Scientist: What surface of the target does this binder cover?

Colleague: A patch of helices and adjoining loops on a DUF2087 domain-containing protein, where hydrophobic side chains lie among charged ones. Every structure and outcome here comes from a prediction, and none from a binding measurement.

Scientist: The target sequence is: MPTEQQTLAPPPRTPRTHPVEALFSHGRLVAIPRKEARREQLLVHLADTLFERERSYTEREVNEALLTVHEDCSALRRYLVVAGLLVRPRDGSSYRRGR

The starting minibinder, 94 residues long, is: QSMLDIVRDAISLRKGPGGDYVLPFANPDSPAYRKLLEYAKARPNLTEFYVNQLNRRFERRAKELDLSEKQRKRARKQLDRGVRRFREEVRRAQ

Predicted structure:
């Protein structure tokens, strides 16, 4: 059933579907989003494009990957760990993909 | 197929006929090139992000293969040509 003709305006589209690419300029993040939902979308994108699931990374390797995206690699790394997208054992010697 | 797999395939250096390493990303008909181009055309603001990942992973791959300086320079020229073409094709699609 097509709905395009009957709507004055469609029901509110969820504003949560902002494309992640809008956060980038010239291959780098403009800013880390302050809103959790948008930041989560960014973090999932970064994890899925920077870090393989079946590989361990040193902190230096994680930082080098994140520095290609943003100067504050420590903030991004912390966000990725808090979100469970990177997992750091308590000794802090290596990282791997989480969820 | 993940984007990580596509990038890995794009810079998968293999010896071709004549013994020179060949880079799939330098061939505009390669599946890896075409797929990454589709991603970049759909999201042009990520073009330089993809180029950065190609460059970073190329250097790692070249080190893993223990390429000589000459081999690395020749493969790098292939990557640079592919990147130039990639950028231009994304630009023209806008």
């Amino acid at each position: 059933m097509p709905t395009e003709q009957q709507t004055l305006a469609p029901p509110p589209r969820t504003p949560r579907t902002h494309p992640v690419e809008a956060l980038f300029s010239h291959g780098r993040l403009v800013a880390i989003p302050r809103k959790e939902a948008r930041r989560e979308q960014l973090l999932v994108h970064l994890a899925d494009t920077l870090f393989e699931r079946e590989r361990s990374y040193t902190e230096r390797e994680v930082n080098e990957a994140l520095l290609t995206v943003h100067e504050d690699c420590s903030a991004l790394r912390r966000y990725l760990v808090v979100a469970g997208l990177l997992v750091r054992p308590r000794d802090g010697s290596s990282y791997r993909r989480g969820r | 197929q993940s984007m990580l797999d596509i990038v890995r395939d794009a810079i998968s250096l293999r010896k071709g006929p004549g013994g020179d390493y060949v880079l799939p990303f330098a061939n505009p008909d390669s599946p890896a090139y075409r797929k990454l181009l589709e991603y970049a055309k759909a999201r042009p603001n990520l073009t330089e992000f993809y180029v950065n990942q190609l460059n970073r992973r190329f250097e790692r791959r070249a080190k893993e293969l223990d390429l000589s300086e000459k081999q690395r320079k020749r493969a790098r020229k292939q990557l640079d040509r592919g990147v130039r073409r990639f950028r231009e094709e994304v630009r023209r699609a806008q």

That is our parent sequence until a mutant outperforms it. What does Gln53Val do?

Colleague: Binder Gln53, in helix 3, rests against target Leu50 and hydrogen-bonds to target Thr68. With valine, predicted binding is reduced. The mutant cannot be placed reliably, but valine is shorter and lacks the amide that makes the bond, a likely cost.

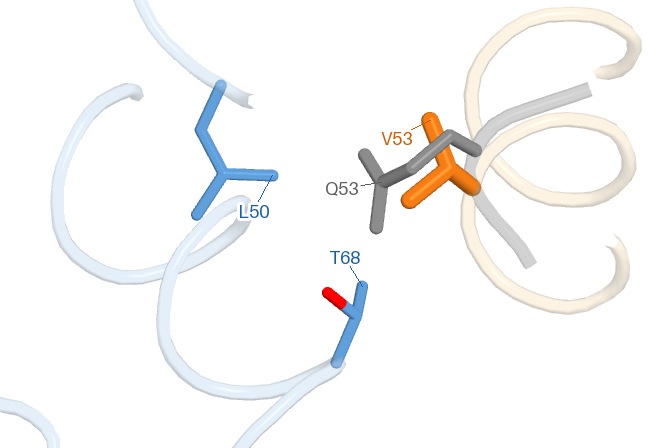
Gln53Val beside target Leu50 and Thr68, with the old side chain gray, the new one orange and target residues blue. These views use one predicted model apiece and draw its polar contacts as dashes; the text follows the consensus of the predictions, so the two can differ.

Scientist: And Glu48Tyr?

Colleague: Glu48, also in the binder's helix 3, touches His26 in a target loop. The modelled interaction gets weaker. No dependable arrangement emerges; perhaps the histidine favors an acidic neighbor over a bulky ring.

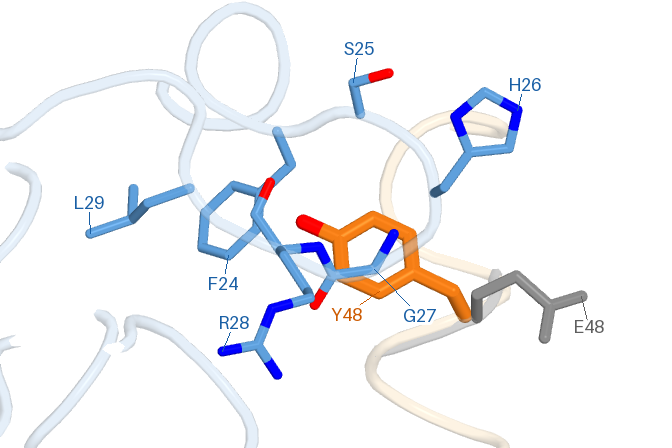
Glu48Tyr overlaid on the parent's pose, near target Phe24, His26 and Gly27.

Scientist: What about Leu46Ala together with Arg60Lys?

Colleague: Both are in helix 3. Binder Leu46 contacts target Glu21 and Phe24, while binder Arg60 lies near the like charge of target Arg55. The pair is predicted to diminish binding greatly, and the docking is uncertain. Lost hydrophobic contact at position 46 is plausible, but the two effects cannot be separated.

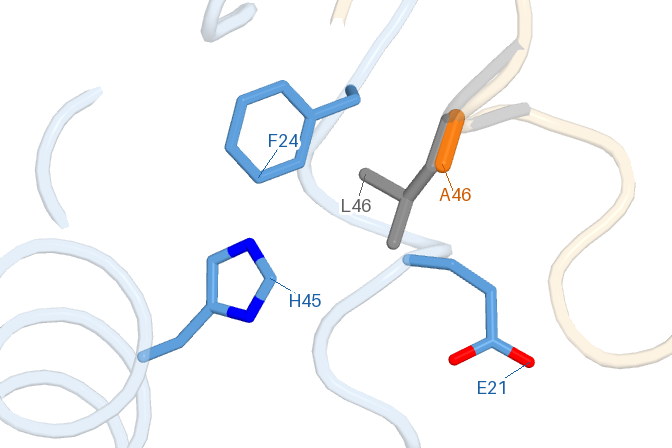
Leu46Ala overlaid on the parent's pose, with target Glu21, Phe24 and His45.

Scientist: How does Asn45Tyr fare?

Colleague: Binder Asn45, early in helix 3, leans on target Glu21. This mutant underperforms in silico. Its contacts are unresolved, though a large ring may be hard to fit so close to the target.

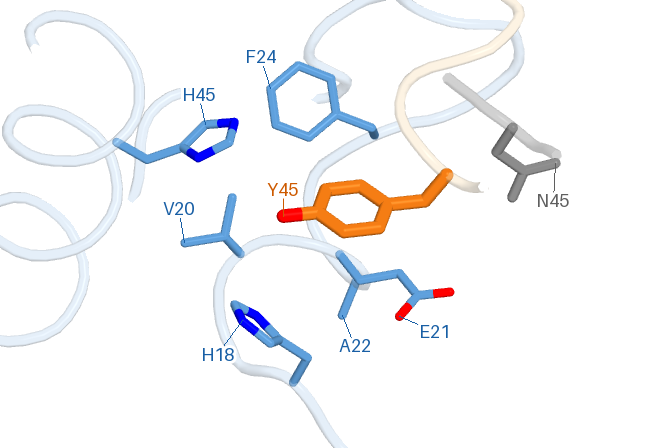
Asn45Tyr near target His18, Glu21 and Phe24.

Scientist: And Pro31Glu, in helix 2?

Colleague: Binder Pro31 has no lasting contact with the target. Predicted binding is essentially unchanged. Glutamate finds no steady partner either, which probably explains it, and the parent sequence keeps proline.

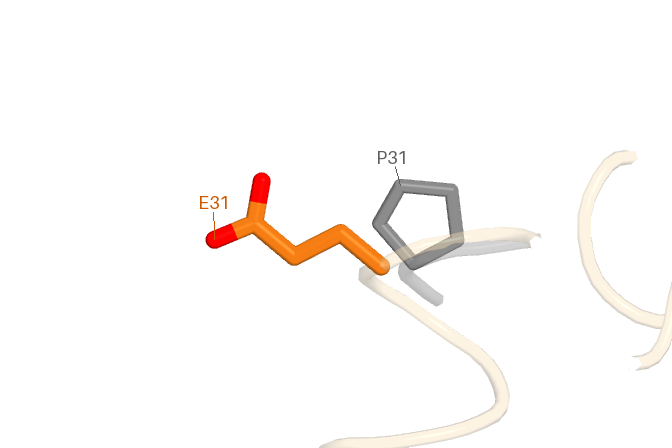
Pro31Glu, with no target residue close enough to be drawn.

Scientist: What happens with Asn52Leu?

Colleague: From helix 3, binder Asn52 just grazes target Gly27 and Thr68. Leucine weakens the modelled interaction and leaves the binder's placement unclear. Such light contacts explain little, although a small polar group may suit the spot.

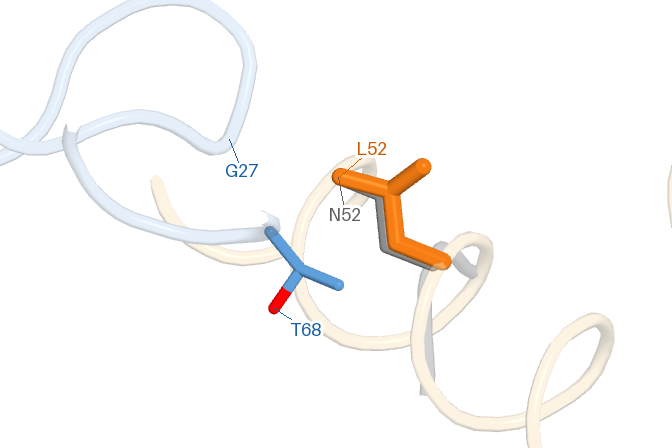
Asn52Leu with target Gly27 and Thr68.

Scientist: Arg56Asp reverses a charge. What follows?

Colleague: Binder Arg56, a turn further along, lies against target Ala65. Predicted binding is reduced. There is no trustworthy structure, but aspartate may be too short to reach, and its charge may suit that acidic target helix poorly.

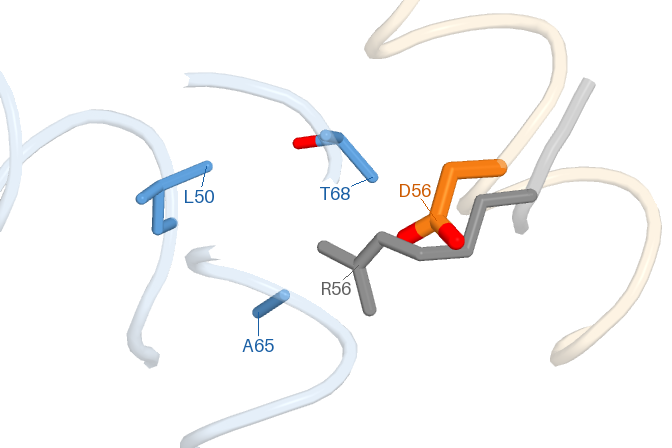
Arg56Asp near target Leu50, Ala65 and Thr68.

Scientist: What about Glu48Lys with Phe49Leu?

Colleague: Binder Glu48 meets target His26, and its neighbor Phe49 nestles among target Phe24, Gly27, Thr49, Leu50 and Val69. The mutant underperforms badly in silico, with no well-defined complex. Leucine may underfill that largely hydrophobic site, the charge reversal may hurt, or both.

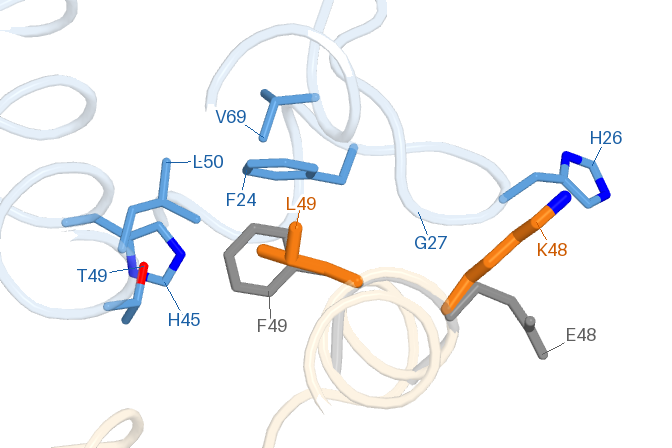
Phe49Leu and Glu48Lys overlaid on the parent's pose, near target Phe24, His26, Thr49 and Leu50.

Scientist: And Met3Glu with Glu48Leu?

Colleague: Binder Met3, in helix 1, touches target Thr49, and Glu48 again has target His26 as its partner. The modelled interaction gets much weaker, and its geometry is uncertain. One contact gains a charge while the other loses one, and either could be responsible.

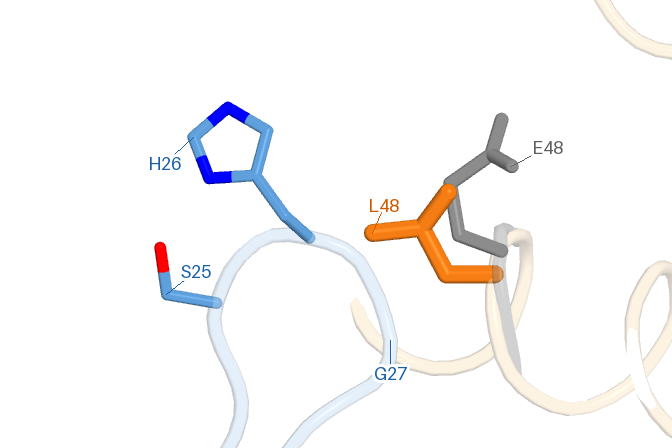
Glu48Leu overlaid on the parent's pose, beside target Ser25, His26 and Gly27.

Scientist: What does Arg43Ser do?

Colleague: Binder Arg43, in the loop before helix 3, forms a salt bridge with target Glu21. Predicted binding is greatly improved, and this mutant becomes the parent sequence. Ser43 still touches Glu21 and hydrogen-bonds to the backbone of target His18. Binder Ala42 gains contact with target Pro15 and a backbone hydrogen bond to target Thr17, while binder Leu46 reaches His18. The small side chain probably lets the two loops settle together, outweighing the lost bridge.

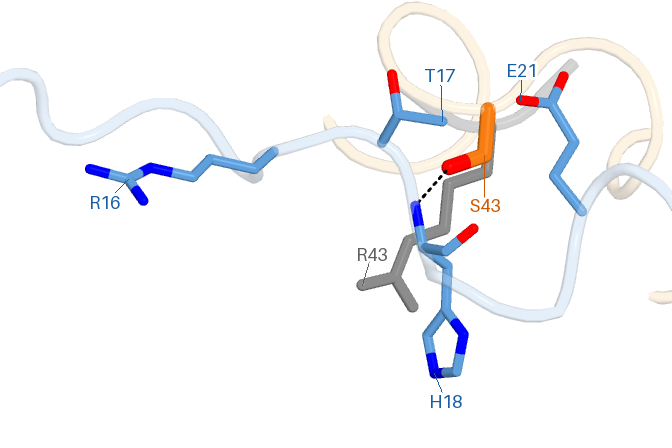
Arg43Ser with target Arg16, Thr17, His18 and Glu21.

Scientist: On that parent, how does Leu46Phe compare?

Colleague: Binder Leu46 now sits among target His18, Glu21 and Phe24. Phenylalanine is predicted to diminish binding sharply. No reliable placement is found, which suggests that this niche accommodates leucine better than a larger, rigid ring.

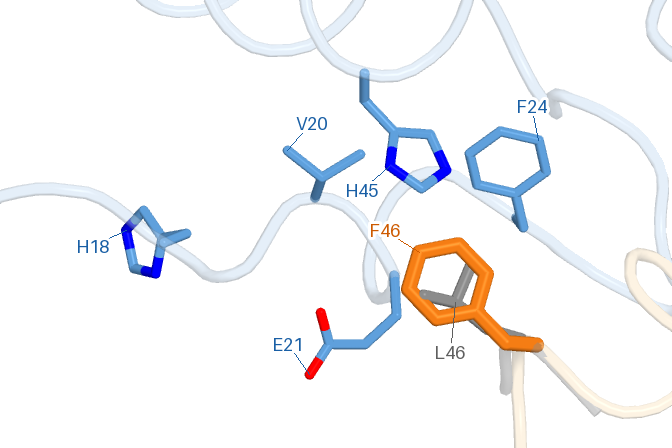
Leu46Phe near target His18, Glu21 and Phe24.

Scientist: And Arg56Met?

Colleague: Binder Arg56 still contacts target Ala65. The modelled interaction gets weaker. Methionine keeps that contact and adds target Thr68, so packing does not explain the loss. Since aspartate also underperforms, the positive charge may matter.

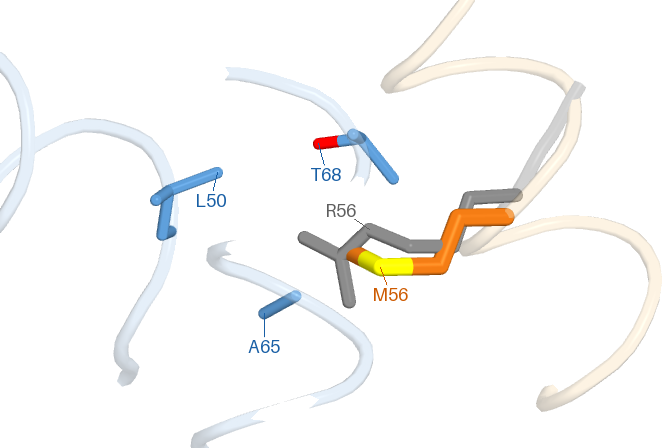
Arg56Met beside target Leu50, Ala65 and Thr68.

Scientist: What about Val7Ile with Asn45Gly?

Colleague: Binder Val7, in helix 1, makes no steady target contact. Binder Asn45 touches target Glu21 and hydrogen-bonds to it through its own backbone. The mutant outperforms the parent sequence in silico, and both substitutions carry forward. Ile7 has no steady partner either, and Gly45 keeps the backbone bond. Binder Asn52 gains a hydrogen bond to the backbone of target Gly27, while binder Arg60 loses contact with target Arg55. Less bulk at position 45 may help, consistent with the tyrosine result, but neither substitution is isolated.

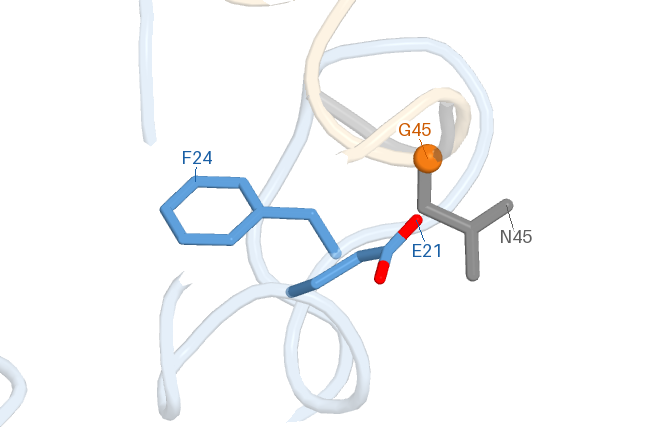
Asn45Gly with target Glu21 and Phe24.

Scientist: How does Gln53Arg fare?

Colleague: Binder Gln53 still meets target Leu50 and hydrogen-bonds to target Thr68. Predicted binding is greatly reduced. Arginine keeps both interactions, but the binder shifts: its Leu4 leaves target Asp48, and its Glu38 and Tyr39 leave target Pro15. Taken with valine, this suggests that the site needs glutamine's length as well as its hydrogen bond.

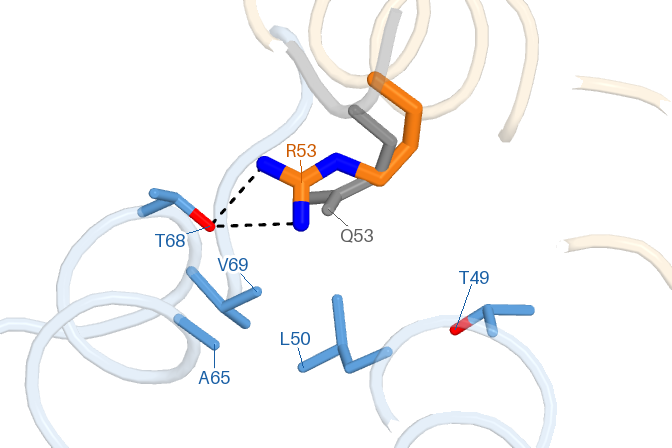
Gln53Arg near target Leu50, Thr68 and Val69.

Scientist: And Glu38Ser with Ser43Arg?

Colleague: Binder Glu38, in helix 2, touches target Pro15, while binder Ser43 engages target Glu21 and the His18 backbone. The modelled interaction becomes far weaker. Ser38 has no steady contact, and although Arg43 hydrogen-bonds to His18 and touches Glu21, binder Tyr39 and Ala42 lose Pro15. The Ala42 bond to target Thr17 also goes. This fits arginine holding the loops apart, though Glu38Ser may contribute.

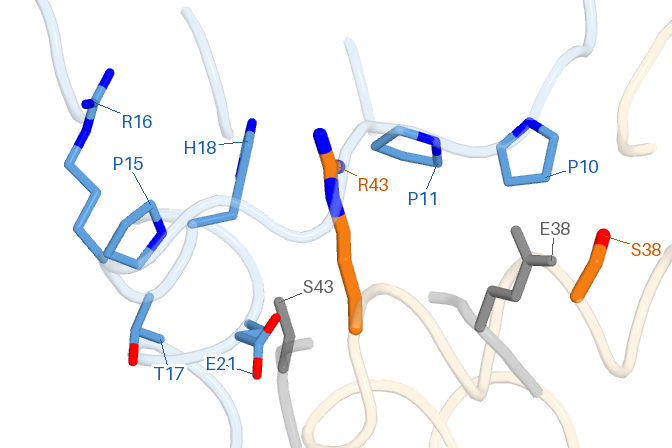
Ser43Arg and Glu38Ser near target Pro15, Thr17, His18 and Glu21.

Scientist: What does Glu48Arg do on its own?

Colleague: Binder Glu48 remains against target His26. Arginine is predicted to diminish binding greatly, leaving the complex poorly defined. Every mutant that removes this glutamate underperforms, so its negative charge is probably useful.

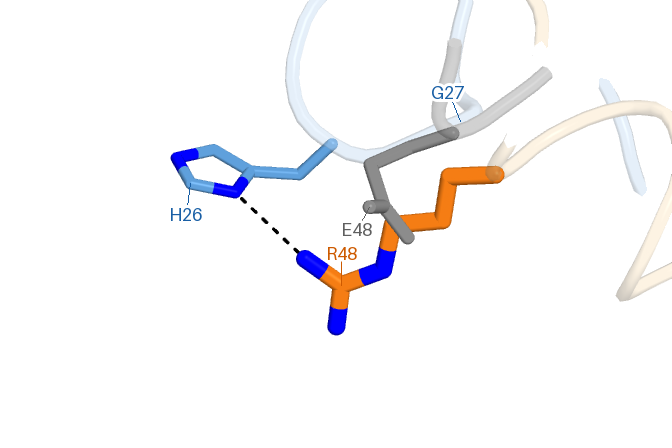
Glu48Arg beside target His26 and Gly27.

Scientist: And Leu4Ala?

Colleague: Binder Leu4, in helix 1, lies along the target from Asp48 to Glu52. Alanine is predicted to boost binding greatly and joins the parent sequence. It retains target Thr49, Phe51 and Glu52 and forms a backbone-to-backbone hydrogen bond with Asp48. Binder Arg8 gains contact with Glu52, and binder Phe49 with target Leu50. The smaller residue seems to let helix 1 approach more closely, even though this brings binder Asp5 near the like charge of Glu52.

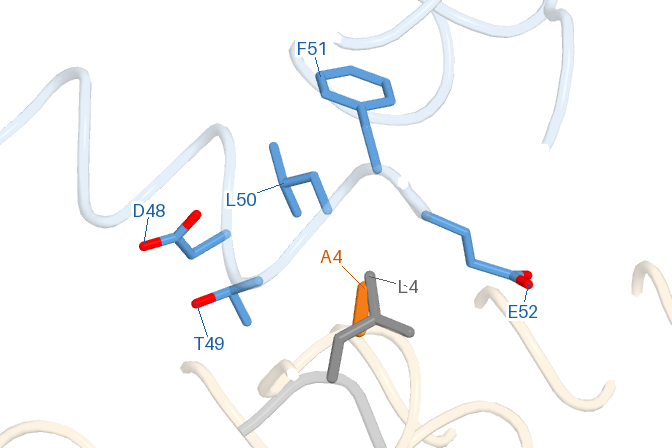
Leu4Ala with target Asp48, Thr49, Leu50, Phe51 and Glu52.

Scientist: Which design ranks highest overall?

Colleague: The one carrying Leu4Ala, Val7Ile, Arg43Ser and Asn45Gly. It far outperforms the start in silico, with a confidently predicted interface. Its sequence is: QSMADIIRDAISLRKGPGGDYVLPFANPDSPAYRKLLEYAKASPGLTEFYVNQLNRRFERRAKELDLSEKQRKRARKQLDRGVRRFREEVRRAQ

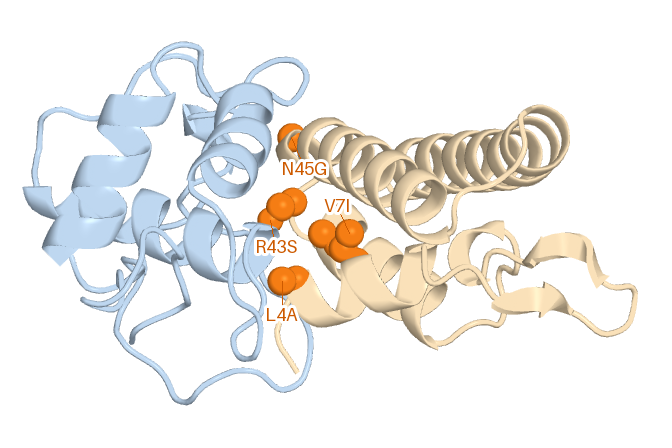
The final complex, with the target pale blue, the binder pale orange and side chains that differ from the start as orange spheres.

Scientist: So what does this target want from a binder?

Colleague: The predictions favor a hydrophobic center on helix 3, with binder Leu46 against target Phe24 and binder Phe49 spanning target Phe24 and Leu50. Around it they favor particular polar residues on the binder: Glu48 beside target His26, Asn52 bonding to target Gly27, Gln53 bonding to target Thr68, and Arg56 over target Ala65.

Salt bridges line the modelled rim, though none is tested alone. Binder Arg8 and Arg57 pair with target Glu52, binder Arg60 with target Glu61 and Glu64, and binder Glu64 with target Arg55.

Where the backbones approach, the predictions favor small residues: alanine at binder position 4, serine at 43 and, less certainly, glycine at 45. They disfavor bulk at those positions, phenylalanine at 46, valine or arginine at 53, and loss of the negative charge at 48 or the positive charge at 56.